Mutations in a minibinder against GrpE

The target is the nucleotide exchange factor GrpE from an Acidobacteriota bacterium.

Target sequence: MELSKEQRKFYEETREMARKEIEDIEKKIEEELARVKQRLIDLQNAKKAARQIYDGACSRLGVKSDLAESTVDIPKEMSS

Starting binder: LKEVDRKIAKTLKKKVKTAAKMRKVGRDYMKAIEDLAENNAATPEAVRKVREKFKRQSAKLRKKLRKLVAEVFGLVDEDDRLLAEARASR

The predicted pose of the binder on its target:
Amino acid sequence: MELSKEQRKFYEETREMARKEIEDIEKKIEEELARVKQRLIDLQNAKKAARQIYDGACSRLGVKSDLAESTVDIPKEMSS
Amino acid sequence: LKEVDRKIAKTLKKKVKTAAKMRKVGRDYMKAIEDLAENNAATPEAVRKVREKFKRQSAKLRKKLRKLVAEVFGLVDEDDRLLAEARASR
């Protein structure tokens, strides 16, 4: 056998350590993306509410609503 | 509002690209470990060199990612402020 029991154990431990290091970083990235996604959802909701208020005021004044719609698309890659 | 929204979208694309590069760095790290084992060259020193390269590459990308995240939050906060000012002036 080319690999000793000691060498095989060292490789297996090294591979497990590398996997955990990679998983830790990926988890941190996912957490950062989730925070950004939530903040963007809150912004979209605030814009939607502001537009509804503006449209209602325009209707009561008899003025055509002309507030430009402004939204930020959330990239699909940010979904978990 | 429109110009800030455009900047947000642009920065989000850069963030997604940076995250994809980090995943590639992780894949290259695991492949380098596996290649050492296949060539019977997985010594502690060889493993340390591969691991240090991974740490340098990931640290650089994590720093870039943190800057992009901070930029997005700043832009979103600016959008909130402009929206509130528009409602107050109504």

All structures here are computed, and each mutation's effect is inferred from those predictions rather than measured.

If M30S and R90V go into the binder, is the predicted complex more or less stable? About equally stable, so the starting design remains the incumbent. On the binder's first helix, M30 lies against target A18 and R19, whereas serine only grazes I22. At the binder's C-terminus, arginine and valine alike merely brush the target.

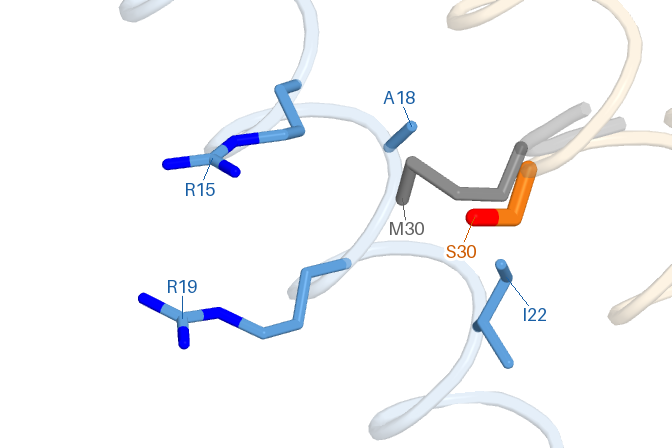
M30S beside target R15, A18, R19 and I22, with the old side chain gray, the new one orange and target residues blue. These views use one predicted model apiece and draw its polar contacts as dashes; the text goes by what most predictions agree on, which may be fewer bonds.

How would you describe the predicted impact of Y29G on binding? Strongly negative. Y29, on the first helix, rests against target A18 and I22 and hydrogen-bonds to E21. Glycine has no side chain to do either job, and the variant cannot be placed with confidence.

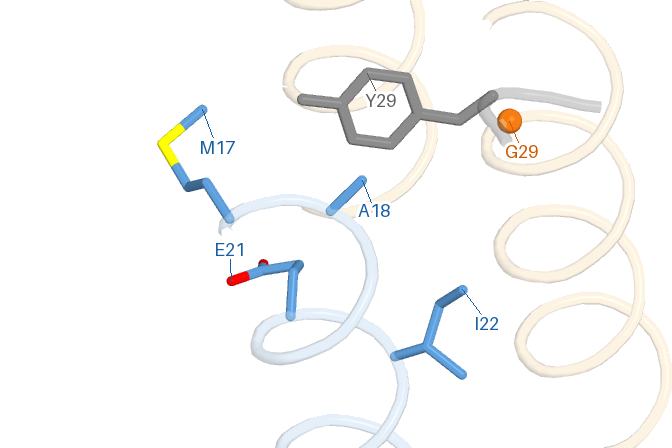
Y29G beside target M17, A18, E21 and I22.

Does the I8S design retain less predicted affinity than the incumbent? Yes, it retains less. I8, early in the first helix, meets target V72, and with serine the pose becomes uncertain. A small polar group probably cannot replace that hydrophobic contact.

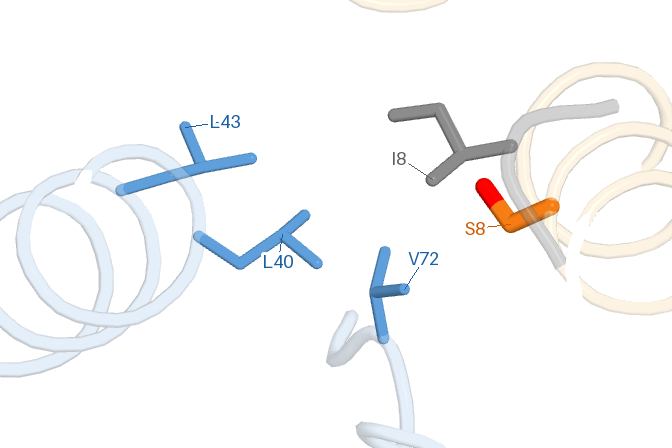
I8S, laid onto the earlier design's pose, with target L40, L43 and V72.

True or false: R87V with R90V is predicted to outperform the incumbent in binding. True, and both mutations carry forward. The arginines at the binder's C-terminal end only skim target A50 and Y54, whereas V87 settles against A50, and V90 against Y54 and A57. Compact hydrophobic side chains seem to suit this nonpolar patch, though neither mutation is tested alone.

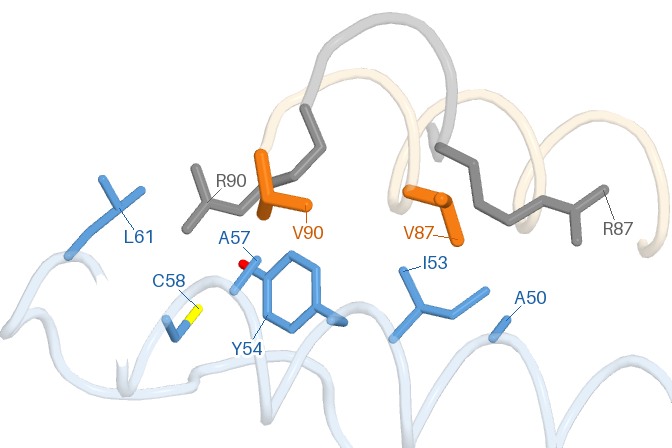
R87V and R90V with target A50, I53, Y54, A57, C58 and L61.

Is the design with V47Y and L83W predicted to bind less well than the incumbent? No, just as well, and neither is kept. On the second helix, Y47 meets target F10 and T14 as valine does. W83 keeps leucine's contacts with target K47 and A50 and adds the target's R51 and L67, with no evident benefit.

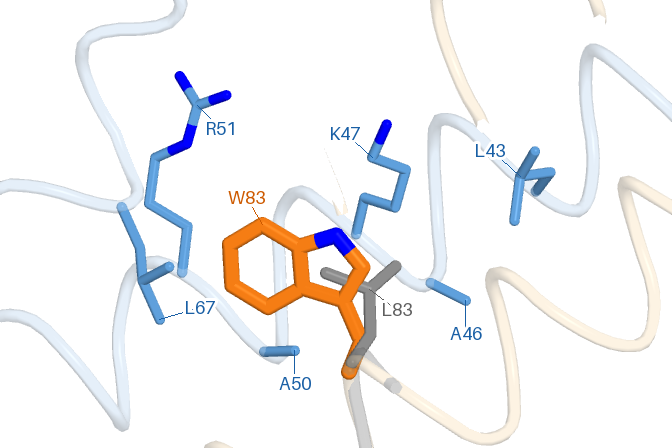
L83W with target L43, A46, K47, A50, R51 and L67.

If R62M and D80E go in, is the modelled complex more or less stable? More stable, and this becomes the incumbent. On the second helix, R62 holds a positive charge near target K28, while neutral methionine lightly touches I25, K28 and I29. E80 preserves aspartate's salt bridge to target R39. Relief of repulsion is a plausible reason, but the longer acid may also contribute.

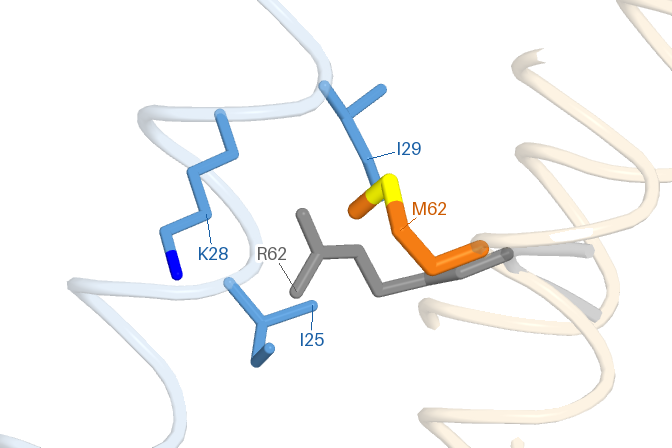
R62M beside target I25, K28 and I29.

What impact on binding would you expect from D79Y? Negligible, by the prediction, so D79 stays. This second-helix aspartate touches target L43 and forms a salt bridge with K47. Tyrosine lies against both, perhaps making up in packing what it loses in charge pairing.

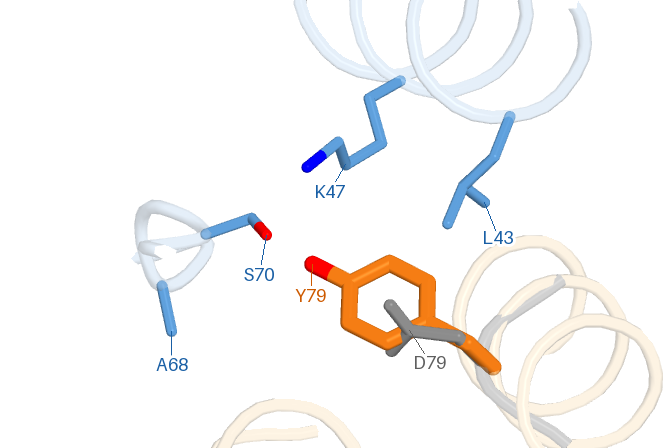
D79Y with target L43, K47, A68 and S70.

Does the design with N40E and A42K retain less computed affinity? No, about the same, and the incumbent stands. In the loop between the binder's helices, position 40 trades faint contact with target L3 and Q7 for contact with M1. Lysine at 42 meets target F10, as alanine does.

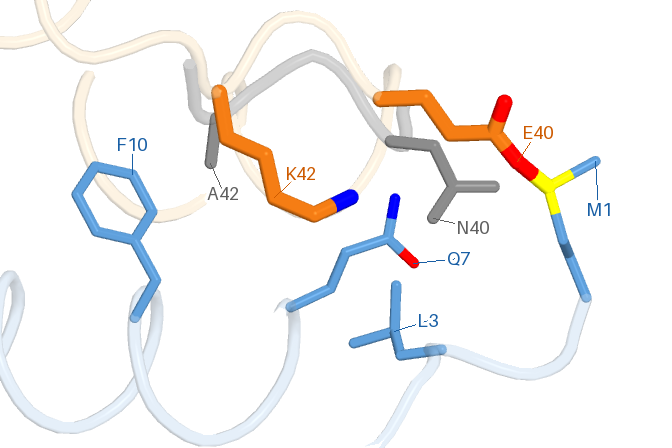
N40E and A42K with target M1, L3, Q7 and F10.

True or false: R51M with L83Y is predicted to bind better than the incumbent. False, it underperforms. On the second helix, methionine at 51 still touches target M17 but loses arginine's salt bridge to E21. Y83 adds target L67 and S70 to leucine's contacts. Since a design with tryptophan at 83 ties, the lost bridge is the likelier cause, though it is not isolated.

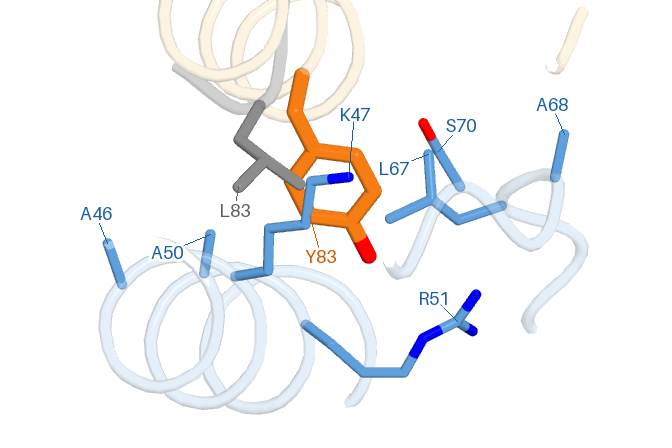
L83Y with target A46, K47, A50, R51, L67, A68 and S70.

With K2Y and L65V, is the design expected to bind less well? No, just as well, and the incumbent stays. Near the binder's N-terminus, either residue at position 2 only grazes the target. On the second helix, the shorter valine at 65 exchanges contact with target I29 for E32.

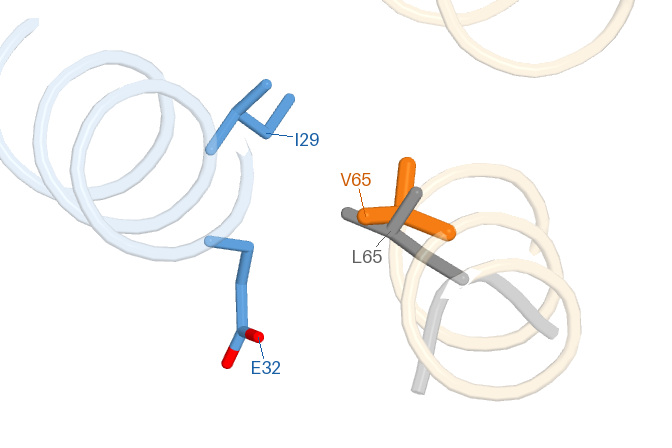
L65V beside target I29 and E32.

If E34D and A37I go in, is the predicted complex more or less stable? About equally stable, so neither carries forward. Late in the first helix, D34 forms a salt bridge with target R15, where glutamate only brushes Y11. I37 keeps alanine's contact with target Y11 and adds R15. These added contacts do not explain the tie.

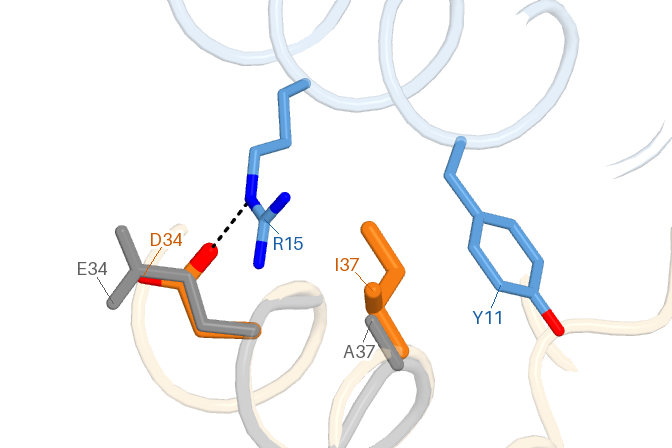
E34D and A37I beside target Y11 and R15.

How would you describe the computed impact of Y29V on binding? Negative, most likely. Valine makes no consistent contact, giving up tyrosine's hold on target A18, I22 and E21. Hydrophobicity alone seems insufficient without the ring's reach or its hydroxyl.

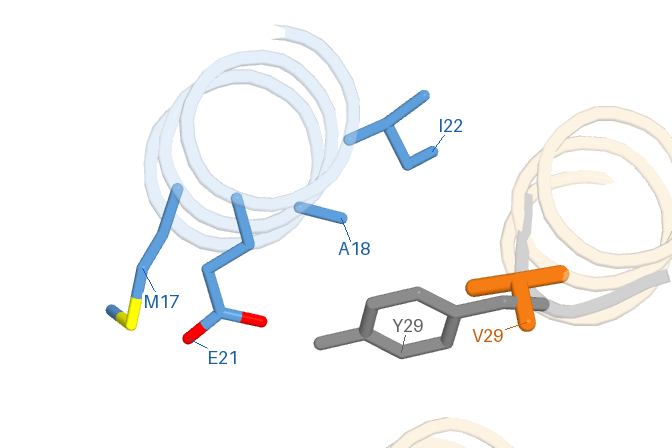
Y29V beside target M17, A18, E21 and I22.

Does the design with D5Y and M30W retain less predicted affinity? Yes, it retains less. On the first helix, D5 forms a salt bridge with target K47 and a hydrogen bond to S70. Tyrosine touches both and hydrogen-bonds to K47, but has no charge. W30 covers target R15, A18, R19 and I22, as methionine now does. Either the lost charge or the added bulk could be responsible.

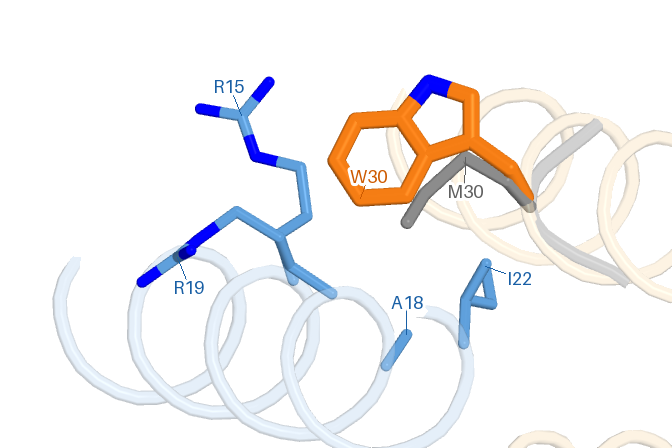
M30W beside target R15, A18, R19 and I22.

True or false: L65I with D79W is predicted to outperform the incumbent. False, it underperforms. I65 keeps leucine's contact with target I29 and adds E32. W79 lies against target L43 and K47 without the salt bridge, and binder L83 loses touch with K47. Since tyrosine at 79 is tolerated, the missing charge alone is an unlikely explanation.

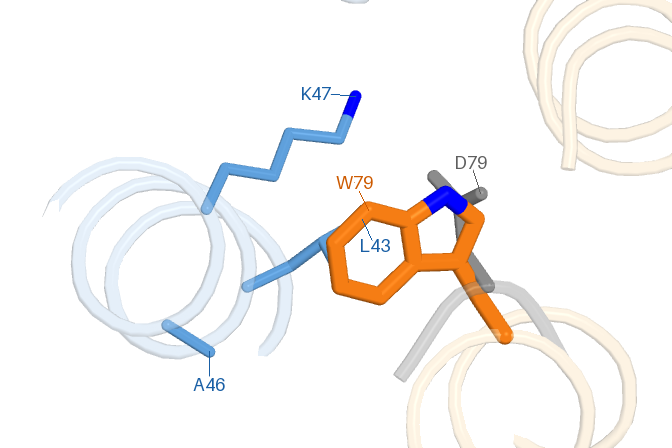
D79W beside target L43, A46 and K47.

Is the design with L1Y and Y29R predicted to bind less well? Yes, less well. At the binder's N-terminus, leucine's faint contacts give way to no consistent ones. R29 touches target A18 and forms a salt bridge with E21, but loses I22. Charge pairing seems a poor substitute for the ring, although L1Y may share the blame.

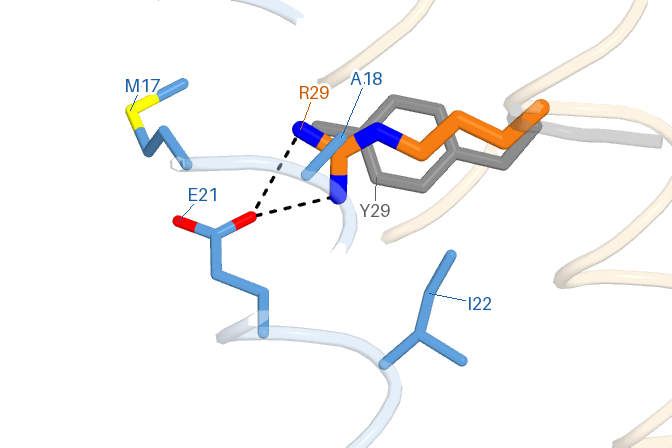
Y29R beside target M17, A18, E21 and I22.

If I33M and A86M go in, is the modelled complex more or less stable? About equally stable, and neither is kept. On the first helix, M33 meets target T14 as isoleucine does. On the second, M86 rests against target A50, Y54 and L67, where alanine scarcely reaches, yet the pair brings no evident gain.

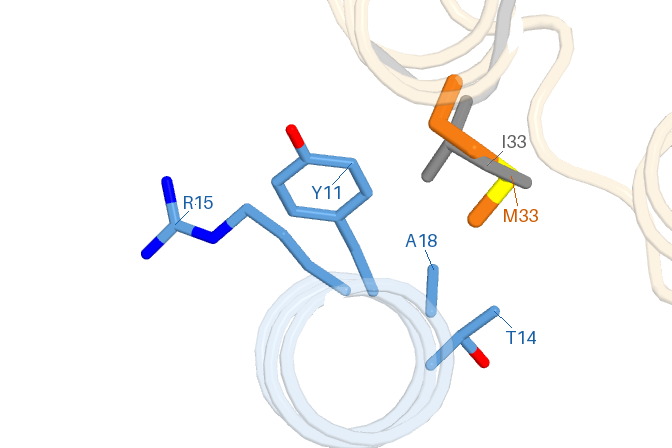
I33M beside target Y11, T14, R15 and A18.

How would you describe the predicted impact of K15I on binding? Strongly positive, and this becomes the incumbent. K15, on the first helix, lies against target L33 and V36, while isoleucine only brushes L33 and M78. Elsewhere, binder R23, F54 and S58 gain packing contacts while D5, M22 and L65 lose some. Removing a charge from hydrophobic surroundings may help, but the local contacts do not explain so large a gain.

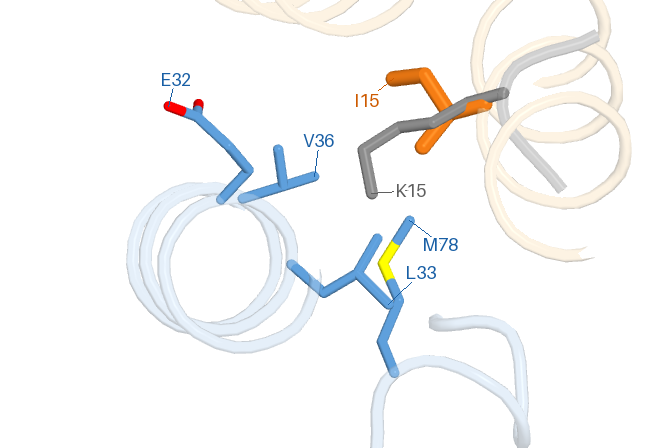
K15I beside target E32, L33, V36 and M78.

Does the V76D design retain less computed affinity? Yes, it retains less. On the second helix, both residues sit against target R39 and L43. Aspartate forms no salt bridge with the arginine, so it probably pays for putting a charge beside leucine without compensation.

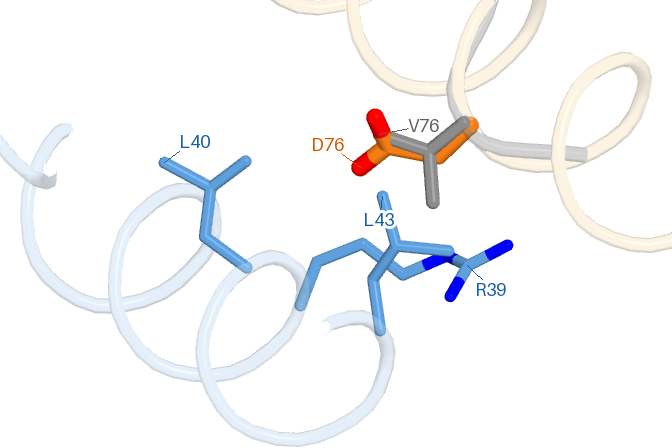
V76D beside target R39, L40 and L43.

True or false: A42L with D79F is predicted to bind better than the incumbent. False, it underperforms. In the binder's loop, L42 adds target Y11 to alanine's contact with F10. F79 stays against target L43 and K47 but gives up the salt bridge. Tyrosine does the same without penalty, so the contacts leave the cause unsettled.

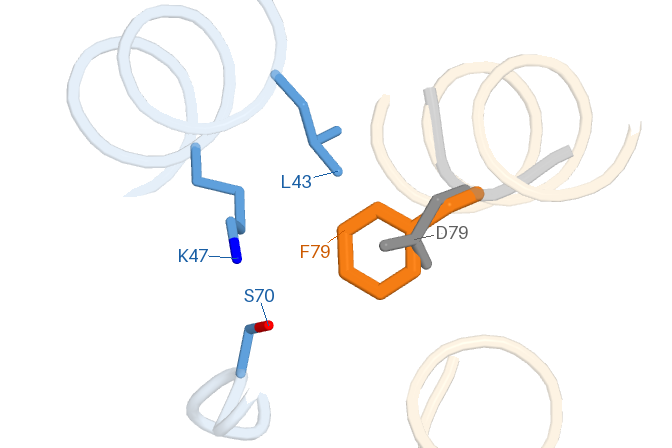
D79F beside target L43, K47 and S70.

The best design overall carries K15I, R62M, D80E, R87V and R90V. It ranks far above the start in predicted binding, and its interface is modelled with confidence.

Final binder: LKEVDRKIAKTLKKIVKTAAKMRKVGRDYMKAIEDLAENNAATPEAVRKVREKFKRQSAKLMKKLRKLVAEVFGLVDEDERLLAEAVASV

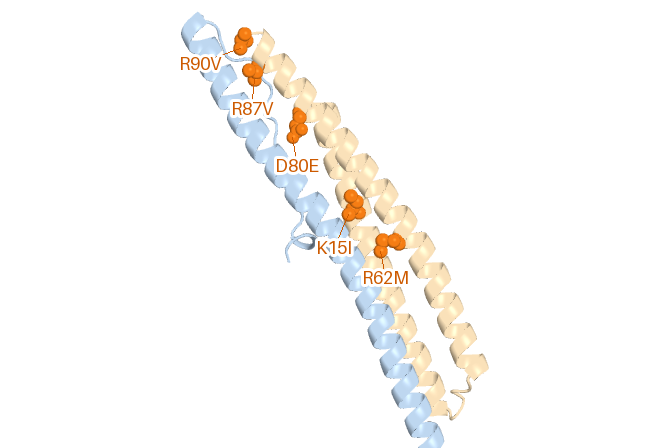
The whole final complex, with the target pale blue, the binder pale orange and side chains that differ from the start as orange spheres.

What, then, does this target want from a binder? The predictions favor a long hydrophobic face with well-placed charges. On the binder's first helix, they favor tyrosine at 29, reaching target A18, E21 and I22, isoleucine over serine at 8, and isoleucine over lysine at 15. Further along, they favor valine at 76 beside target L43, and valines at 87 and 90 together on the patch from target A50 to A57. Neutral methionine at 62, near target K28, is favored in combination with glutamate at 80.

The best model pairs binder R51 with target E21, binder D5 and D79 with target K47, and binder D77 and E80 with target R39, although tyrosine can stand in at 79. The predictions argue against shrinking Y29 or putting aspartate at 76 and, less directly, against removing the charges at 5 and 51. They give no reason to add bulk merely for more contact, since every design that introduces an aromatic ring ties or falls behind.